# A nanobody interface on a bacterial ribonuclease P protein

The target was the protein component of ribonuclease P from Alphaproteobacteria, part of the enzyme that matures the 5′ ends of transfer RNAs. The site was a largely helical surface, and the binder was a 122-residue nanobody. All structures described here were modelled, and every gain, loss or neutral effect is a computational estimate rather than a measurement.

Target sequence: MKRLKQRADFLAAAAGHRAPAGGFVLQARDRHEDGPVRVGFTCSKKVGNSVERNRVRRRLREVVRLSPPEAMRRGFDYVLIGRTTALQMPFDRLVEDFGRALRRVHASRPDPKSQSVNAGGTPNTTPHRGAK

Starting nanobody: QVQLQESGGGSVQPGGSLTLSCAASGYTSGLKRMGWFRQAPGKENEGVAAIYILLGFETYADSVKGRFTISRDNAKDTVYLRMNSLKPEDTAIYYCASLLRLSRNIDDMKYWGQGTQVTVSS

Folding the sequences together gives this model.
């Protein structure tokens, strides 16, 4: 597993799938190539000063470090965008939220076409798979 | 302290099935991971399957994927290993283990059961 470092890679991940959670937003992007999982960590500017943002990034890095590598898919980039609540949210809750967010970003259908055709809009047809 | 009690081991023929159980008791509210490990004669201890409780994720060794299923009782504190399509290579002592903190390292497992023998032979 590698770290995302380049601004362009963060921008590309922002165009992928996303799942908001209590302490962060998870973004996931399929690179459409073989390769290691890559993970990036950033914070909303609303989190606070640089010390507070660094604390949030450290906590989110620890969540990912302690997760099994198999919980993420090869060939994907993931970005965790920290929110203010991650400053003091219990660490166990961040882990639970990460598990749910991973399931949500990968539950999307490959082809979201079935939104209505007659409405002219592009409503999202996201099938929900019940967690156990 | 957490105590682990394994059950369900035995002898089966190749292609057979067994289900192992691991009941946890004591201070179980802090458990973060539970899993199964095995040791065949003359070999090192090998992780077989684990549940990352908070994450909600199950992992498997490549050698058992598709044949073994780990699960946790809805009511809590008991973990099962359903073993299908058993092979002679699955012969080992199977240990239940648990951890109060998150870790990917087998050396950080804090509590171990006594082990139960699984033997697969004609």
């Amino acid at each position: 597993m590698k770290r995302l470092k380049q601004r362009a890679d963060f921008l590309a991940a922002a165009a992928g799938h996303r799942a908001p959670a209590g302490g962060f937003v998870l973004q996931a992007r399929d690179r459409h190539e073989d390769g290691p999982v890559r993970v990036g960590f950033t914070c909303s500017k609303k989190v606070g000063n640089s010390v507070e943002r660094n604390r949030v990034r450290r906590r989110l890095r620890e969540v990912v470090r302690l997760s099994p590598p198999e919980a993420m898919r090869r060939g994907f980039d993931y970005v965790l965008i920290g929110r203010t609540t991650a400053l003091q949210m219990p660490f166990d809750r961040l882990v639970e939220d990460f598990g749910r967010a991973l399931r949500r970003v990968h539950a999307s259908r490959p082809d979201p076409k079935s939104q209505s055709v007659n409405a002219g809009g592009t409503p999202n047809t996201t099938p929900h798979r019940g967690a156990k | 302290q957490v105590q682990l009690q394994e059950s369900g081991g035995g002898s089966v023929q190749p292609g057979g099935s067994l289900t192992l159980s691991c009941a946890a008791s004591g201070y179980t509210s802090g458990l973060k991971r539970m899993g199964w490990f095995r040791q065949a004669p003359g070999k090192e201890n090998e992780g077989v399957a684990a549940i990352y409780i908070l994450l909600g994720f199950e992992t498997y060794a490549d050698s058992v994927k598709g044949r073994f299923t780990i699960s946790r009782d809805n009511a809590k504190d008991t973990v099962y290993l359903r073993m299908n399509s058993l092979k002679p290579e699955d012969t080992a002592i199977y240990y239940c283990a648990s951890l109060l903190r998150l870790s990917r390292n087998i050396d950080d497992m804090k509590y171990w059961g006594q082990g139960t023998q699984v033997t697969v032979s004609s």

Residues are numbered sequentially along each chain, not by an antibody convention. On the target, the site comprised a stretch from Arg65 to Ala71, including a short loop at Ser67 and Pro68, and a helical face from Phe91 to Arg103. The nanobody reached it with all three binding loops, CDR1, CDR2 and CDR3. Each candidate was made from the best design so far and compared with it.

## The helical face and the neighbouring loop

The first candidate combined L54I and L55G in CDR2. Leu54 had rested against target Asp92, Val95 and Glu96, while Leu55 touched Pro68, Val95, Phe98 and Gly99 and hydrogen-bonded through its backbone to Arg103. The candidate ranked far lower and was set aside. It could not be placed reliably on the target. Glycine removes a bridging hydrophobic side chain and loosens the backbone, a plausible cause, although the isoleucine may also have contributed.

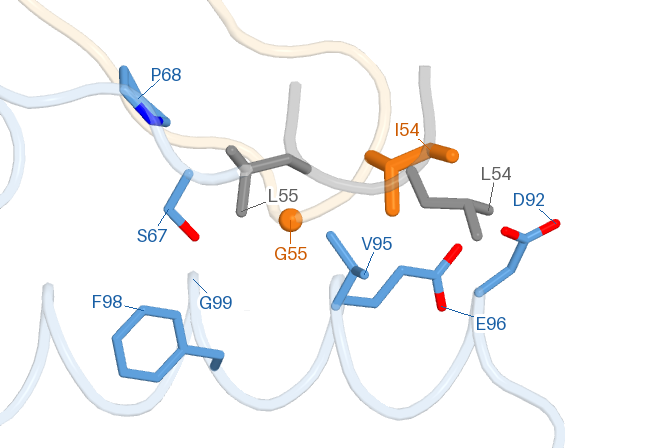
L54I and L55G near target Pro68, Asp92, Val95 and Phe98, with old side chains in gray, new ones in orange and target residues in blue. Dashes in these pictures mark polar contacts in a single prediction; the text goes by what most predictions agree on, which may be fewer bonds.

K32R in CDR1 was next paired with L102F in CDR3. Lys32 had formed a salt bridge with target Asp92, and Leu102 had contacted target Leu66 and Val95. Predicted affinity was higher, and both substitutions were carried forward. Arg32 preserved the salt bridge, while Phe102 kept the leucine's partners and also reached target Phe91. The ring probably covered this hydrophobic patch more fully, but the gain cannot be assigned to either change alone.

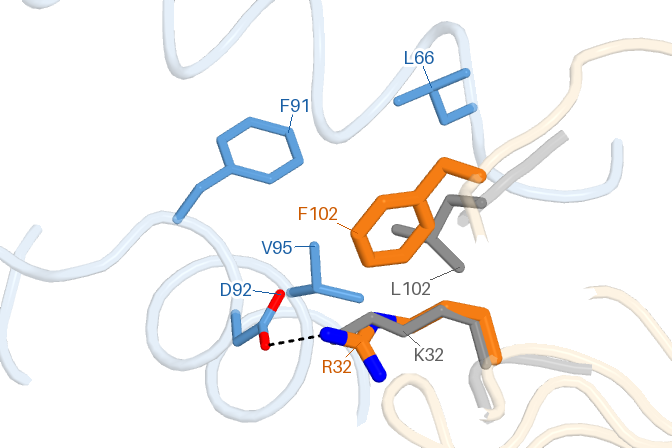
L102F and K32R beside target Leu66, Phe91, Asp92 and Val95.

R104P replaced a CDR3 arginine that by then lay against target Arg65 and Leu66. This substitution was predicted to stabilize the complex and was retained. Pro104 touched only Leu66, and the binder's Leu54 lost contact with target Val95, so added contacts did not explain the gain. Proline may have stiffened the loop in a suitable shape, or removing a positive charge beside Arg65 may have eased repulsion.

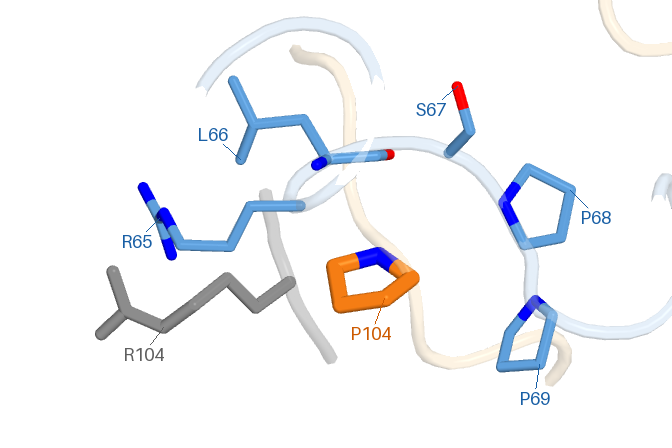
R104P next to the target segment from Arg65 to Pro69.

L55R introduced a charge where the binder's leucine had lain among target Pro68, Val95, Phe98 and Gly99. The candidate scored far below the best design so far, and Leu55 stayed. No dependable binding arrangement emerged. Arginine was probably costly to bury on this nonpolar surface, particularly with the target's Arg103 nearby.

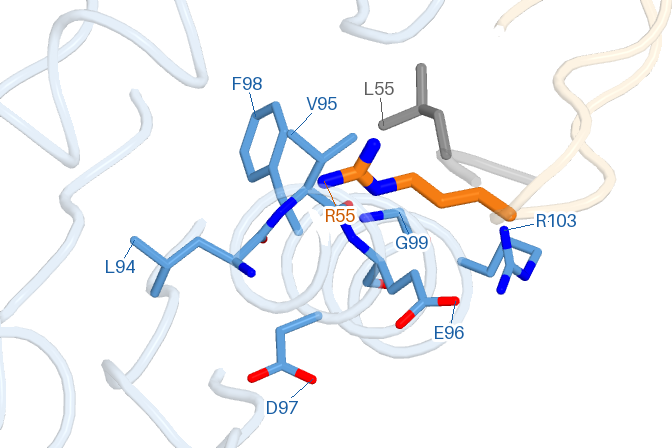
L55R, laid onto the earlier design's pose, near target Val95, Phe98, Gly99 and Arg103.

## Around target Pro68

F57I and P104L together altered the CDR2 ring that covered target Pro68, Glu70 and Ala71 and the CDR3 proline that touched Leu66. The pair was predicted to diminish binding greatly and was rejected. The model gave no trustworthy placement. Loss of a flat aromatic surface, loss of proline's backbone restraint, or both could have been responsible.

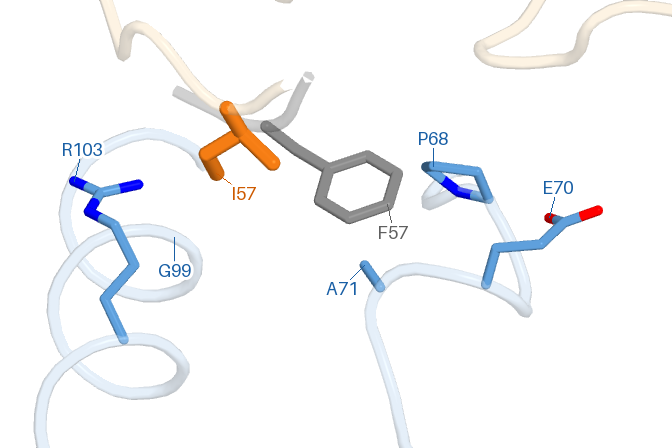
F57I, laid onto the earlier design's pose, beside target Pro68, Glu70 and Ala71.

Y52F removed the hydroxyl from a CDR2 tyrosine resting on target Pro68. The candidate ranked higher and became the best design so far. Phe52 maintained that contact, and Ile106 in CDR3 now met target Pro68 and Glu70. Aromatic rings stack well against proline, and dropping a hydroxyl that made no hydrogen bond to the target may have let the two loops settle more closely around it.

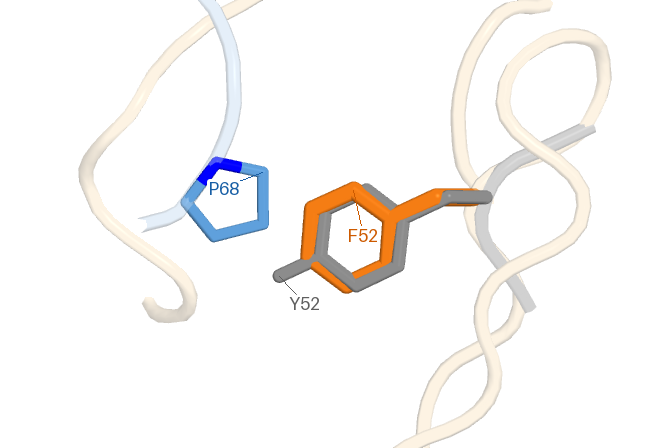
Y52F against target Pro68.

## Along target Asp92 and Val95

L54A shortened a CDR2 leucine whose only remaining partner was target Asp92. Predicted affinity was much lower, so the leucine was kept. The variant had no well-defined position on the target. So large an effect was not evident from the leucine's sparse contacts; it may also have supported the loop's shape or shielded the neighbouring salt bridge.

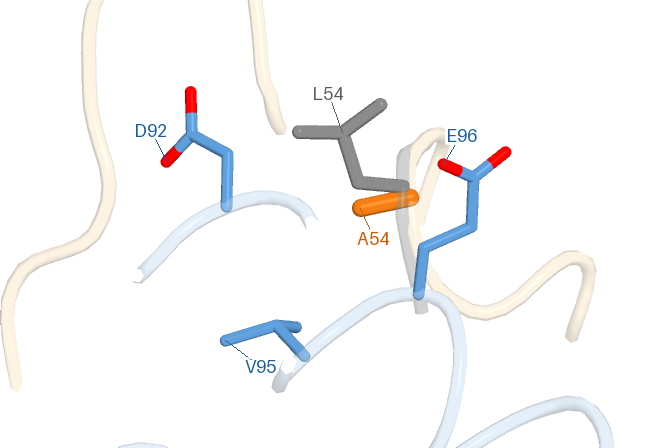
L54A, laid onto the earlier design's pose, near target Asp92, Val95 and Glu96.

L55I exchanged the binder's leucine for its isomer, at a position then touching target Pro68, Val95 and Gly99 and bonding through its backbone to Arg103. This candidate ranked far lower and was discarded. Its placement, too, was uncertain. Isoleucine is similarly hydrophobic but branches next to the backbone, which suggests that this position depended on shape as well as nonpolar character.

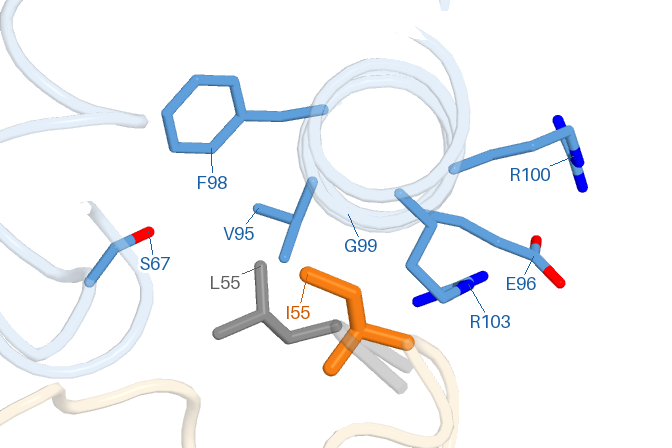
L55I, laid onto the earlier design's pose, near target Val95, Phe98, Gly99 and Arg103.

F102P replaced the CDR3 ring that now contacted target Leu66, Phe91, Asp92 and Val95. It was predicted to destabilize the complex severely and was not adopted. Pro102 reached only Leu66, and the nanobody shifted, bringing Leu54 against target Val95 and Leu55 against Phe98. These contacts apparently could not compensate for a side chain too short to span the patch.

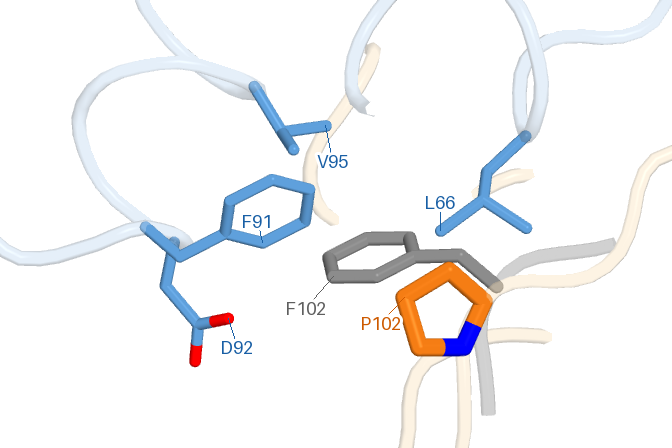
F102P beside target Leu66, Phe91, Asp92 and Val95.

L54M and F57L changed two CDR2 residues, the leucine beside target Asp92 and the phenylalanine over Pro68, Glu70 and Ala71. Together they scored far below the best design so far, and neither was kept. The complex could not be modelled with confidence. Both replacements were hydrophobic, so altered shape was a likely cause, though their effects could not be separated.

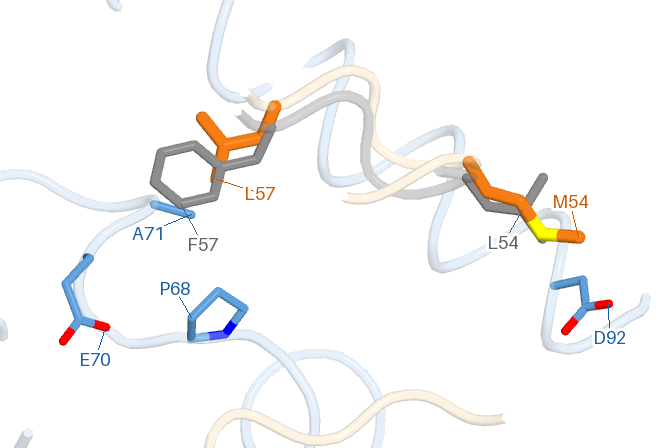
F57L and L54M, laid onto the earlier design's pose, near target Pro68, Glu70, Ala71 and Asp92.

## The polar contacts and the rim

R32Q was combined with S103F. The binder's Arg32 had supplied the salt bridge to target Asp92, and its Ser103 had shared a backbone-to-backbone hydrogen bond with target Leu66. Predicted affinity was far lower, and the pair was dropped. No convincing complex was obtained. Glutamine cannot form a salt bridge, and a bulky ring might have held the two backbones apart; either could account for the result.

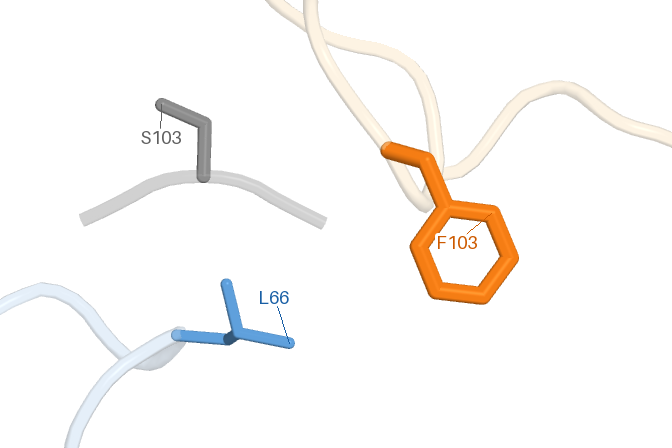
S103F, laid onto the earlier design's pose, next to target Leu66.

I106W enlarged the CDR3 residue that lay against target Pro68 and Glu70. The ranking was essentially unchanged, and Ile106 remained. Trp106 only grazed Glu70, suggesting a peripheral position where extra bulk could be accommodated without benefit.

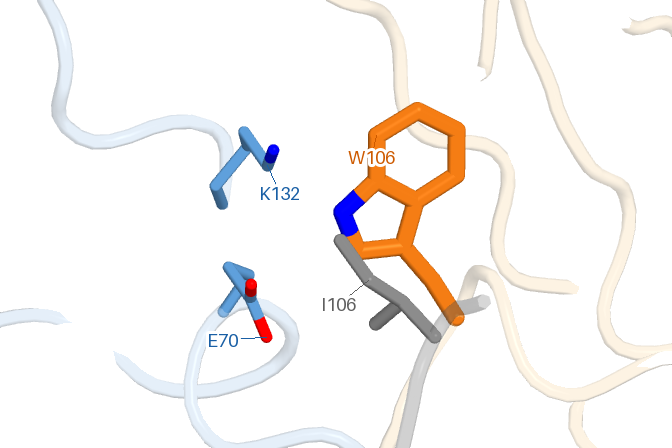
I106W, with the old binder laid onto the new pose, near target Glu70 and Lys132.

## The nonpolar contacts of CDR2 and CDR3

F52Y restored the hydroxyl on the binder's ring over target Pro68, while F102W enlarged the ring against Leu66, Phe91, Asp92 and Val95. The candidate ranked far lower and was not pursued. Tyr52 still touched Pro68, and Trp102 kept the hydrophobic partners and hydrogen-bonded to Asp92. However, the nanobody moved: Leu55 gained target Phe98, but Ile106 lost Pro68 and Glu70. The latter contacts had first appeared with Y52F, so the tyrosine may explain their loss, while the larger tryptophan may have added strain.

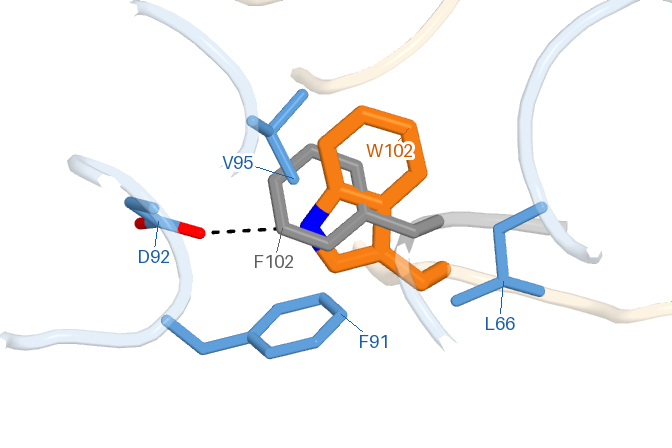
F102W, with the old binder laid onto the new pose, beside target Leu66, Phe91, Asp92 and Val95.

F52W placed a larger ring where the binder's phenylalanine met target Pro68. It was predicted to diminish binding sharply, and Phe52 was retained. Trp52 still contacted Pro68, but in a displaced arrangement where Leu55 gained target Phe98, Phe102 lost Asp92 and Ile106 lost Pro68. The space seemed to suit a single ring, ideally without a hydroxyl.

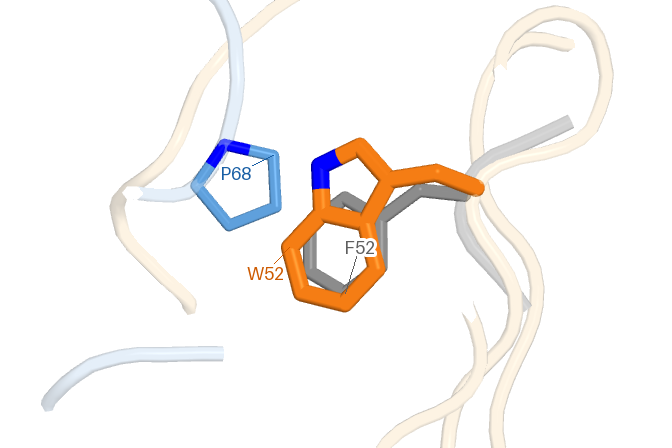
F52W, with the old binder laid onto the new pose, against target Pro68.

L54G removed the CDR2 side chain next to target Asp92. This variant scored far below the best design so far and was set aside. Gly54 merely brushed target Val95 and Glu96, the nanobody shifted, and Ile106 lost contact with Pro68. As with alanine, the leucine's bulk appeared to have helped seat the binder.

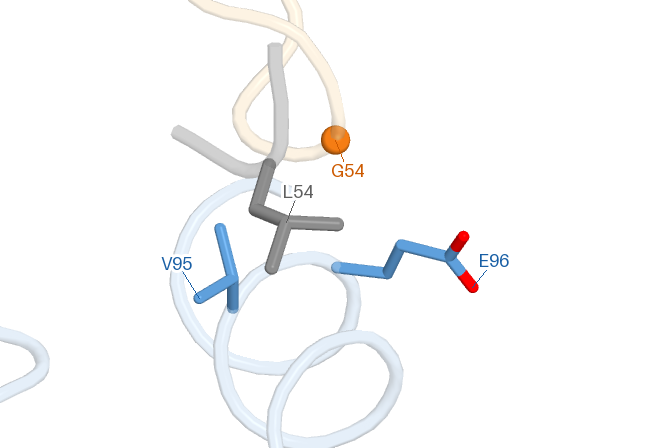
L54G, with the old binder laid onto the new pose, near target Val95 and Glu96.

F102S put a small polar residue in place of the CDR3 ring spanning target Leu66, Phe91, Asp92 and Val95. Predicted affinity was much lower, and the substitution was rejected. Ser102 made no consistent contact with the target, and the nanobody adopted a different binding arrangement. Together with the proline variant, this suggested that a sizeable hydrophobic side chain here anchored CDR3.

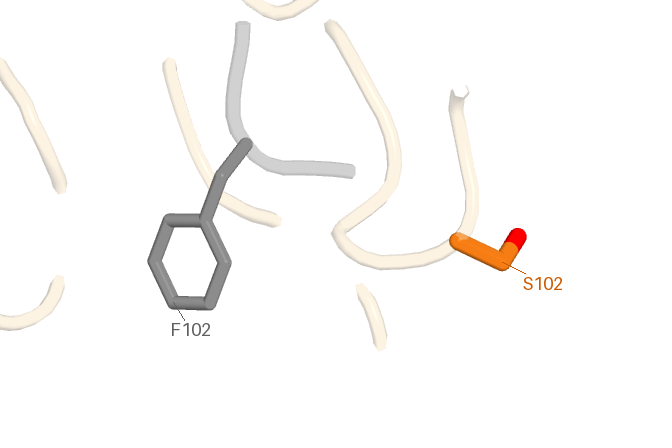
F102S, with the old binder laid onto the new pose and no target residue close enough to be drawn.

## What the target favored

The best design overall carried K32R, Y52F, L102F and R104P. It ranked far higher than the starting nanobody, and its interface was predicted with confidence.

Final nanobody: QVQLQESGGGSVQPGGSLTLSCAASGYTSGLRRMGWFRQAPGKENEGVAAIFILLGFETYADSVKGRFTISRDNAKDTVYLRMNSLKPEDTAIYYCASLLRFSPNIDDMKYWGQGTQVTVSS

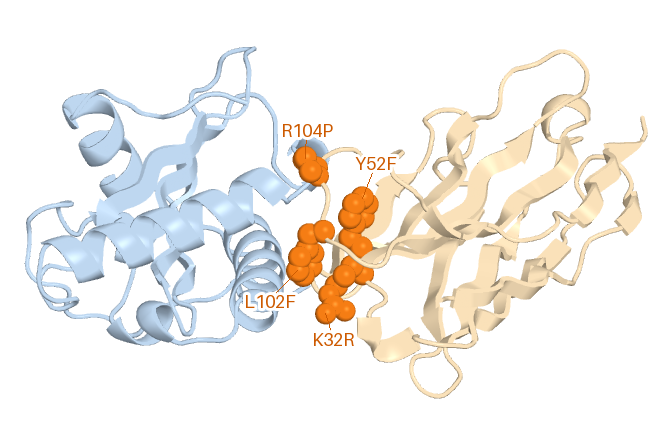
The whole final complex, with the target in pale blue, the binder in pale orange and side chains that differ from the start as orange spheres.

The predictions favored closely fitted nonpolar side chains on two neighbouring target surfaces. Binder Phe102 covered the patch of Leu66, Phe91 and Val95, while Phe52 and Phe57 lay against Pro68, with Leu55 bridging from there to Val95 and Gly99. Leu54 mattered more than its contacts implied, proline was preferred to arginine at binder position 104, and position 106 accepted either isoleucine or tryptophan.

The favored design also kept a positive charge at binder position 32 opposite target Asp92, along with backbone hydrogen bonds from Leu55 and Gly56 to target Arg103 and from Ser103 to target Leu66. Support for Arg32, Phe57 and Ser103 was less direct, since they were varied only in pairs of substitutions. The predictions argued against shrinking binder positions 54 or 102, placing charge or branching next to the backbone at 55, and enlarging the ring at 52.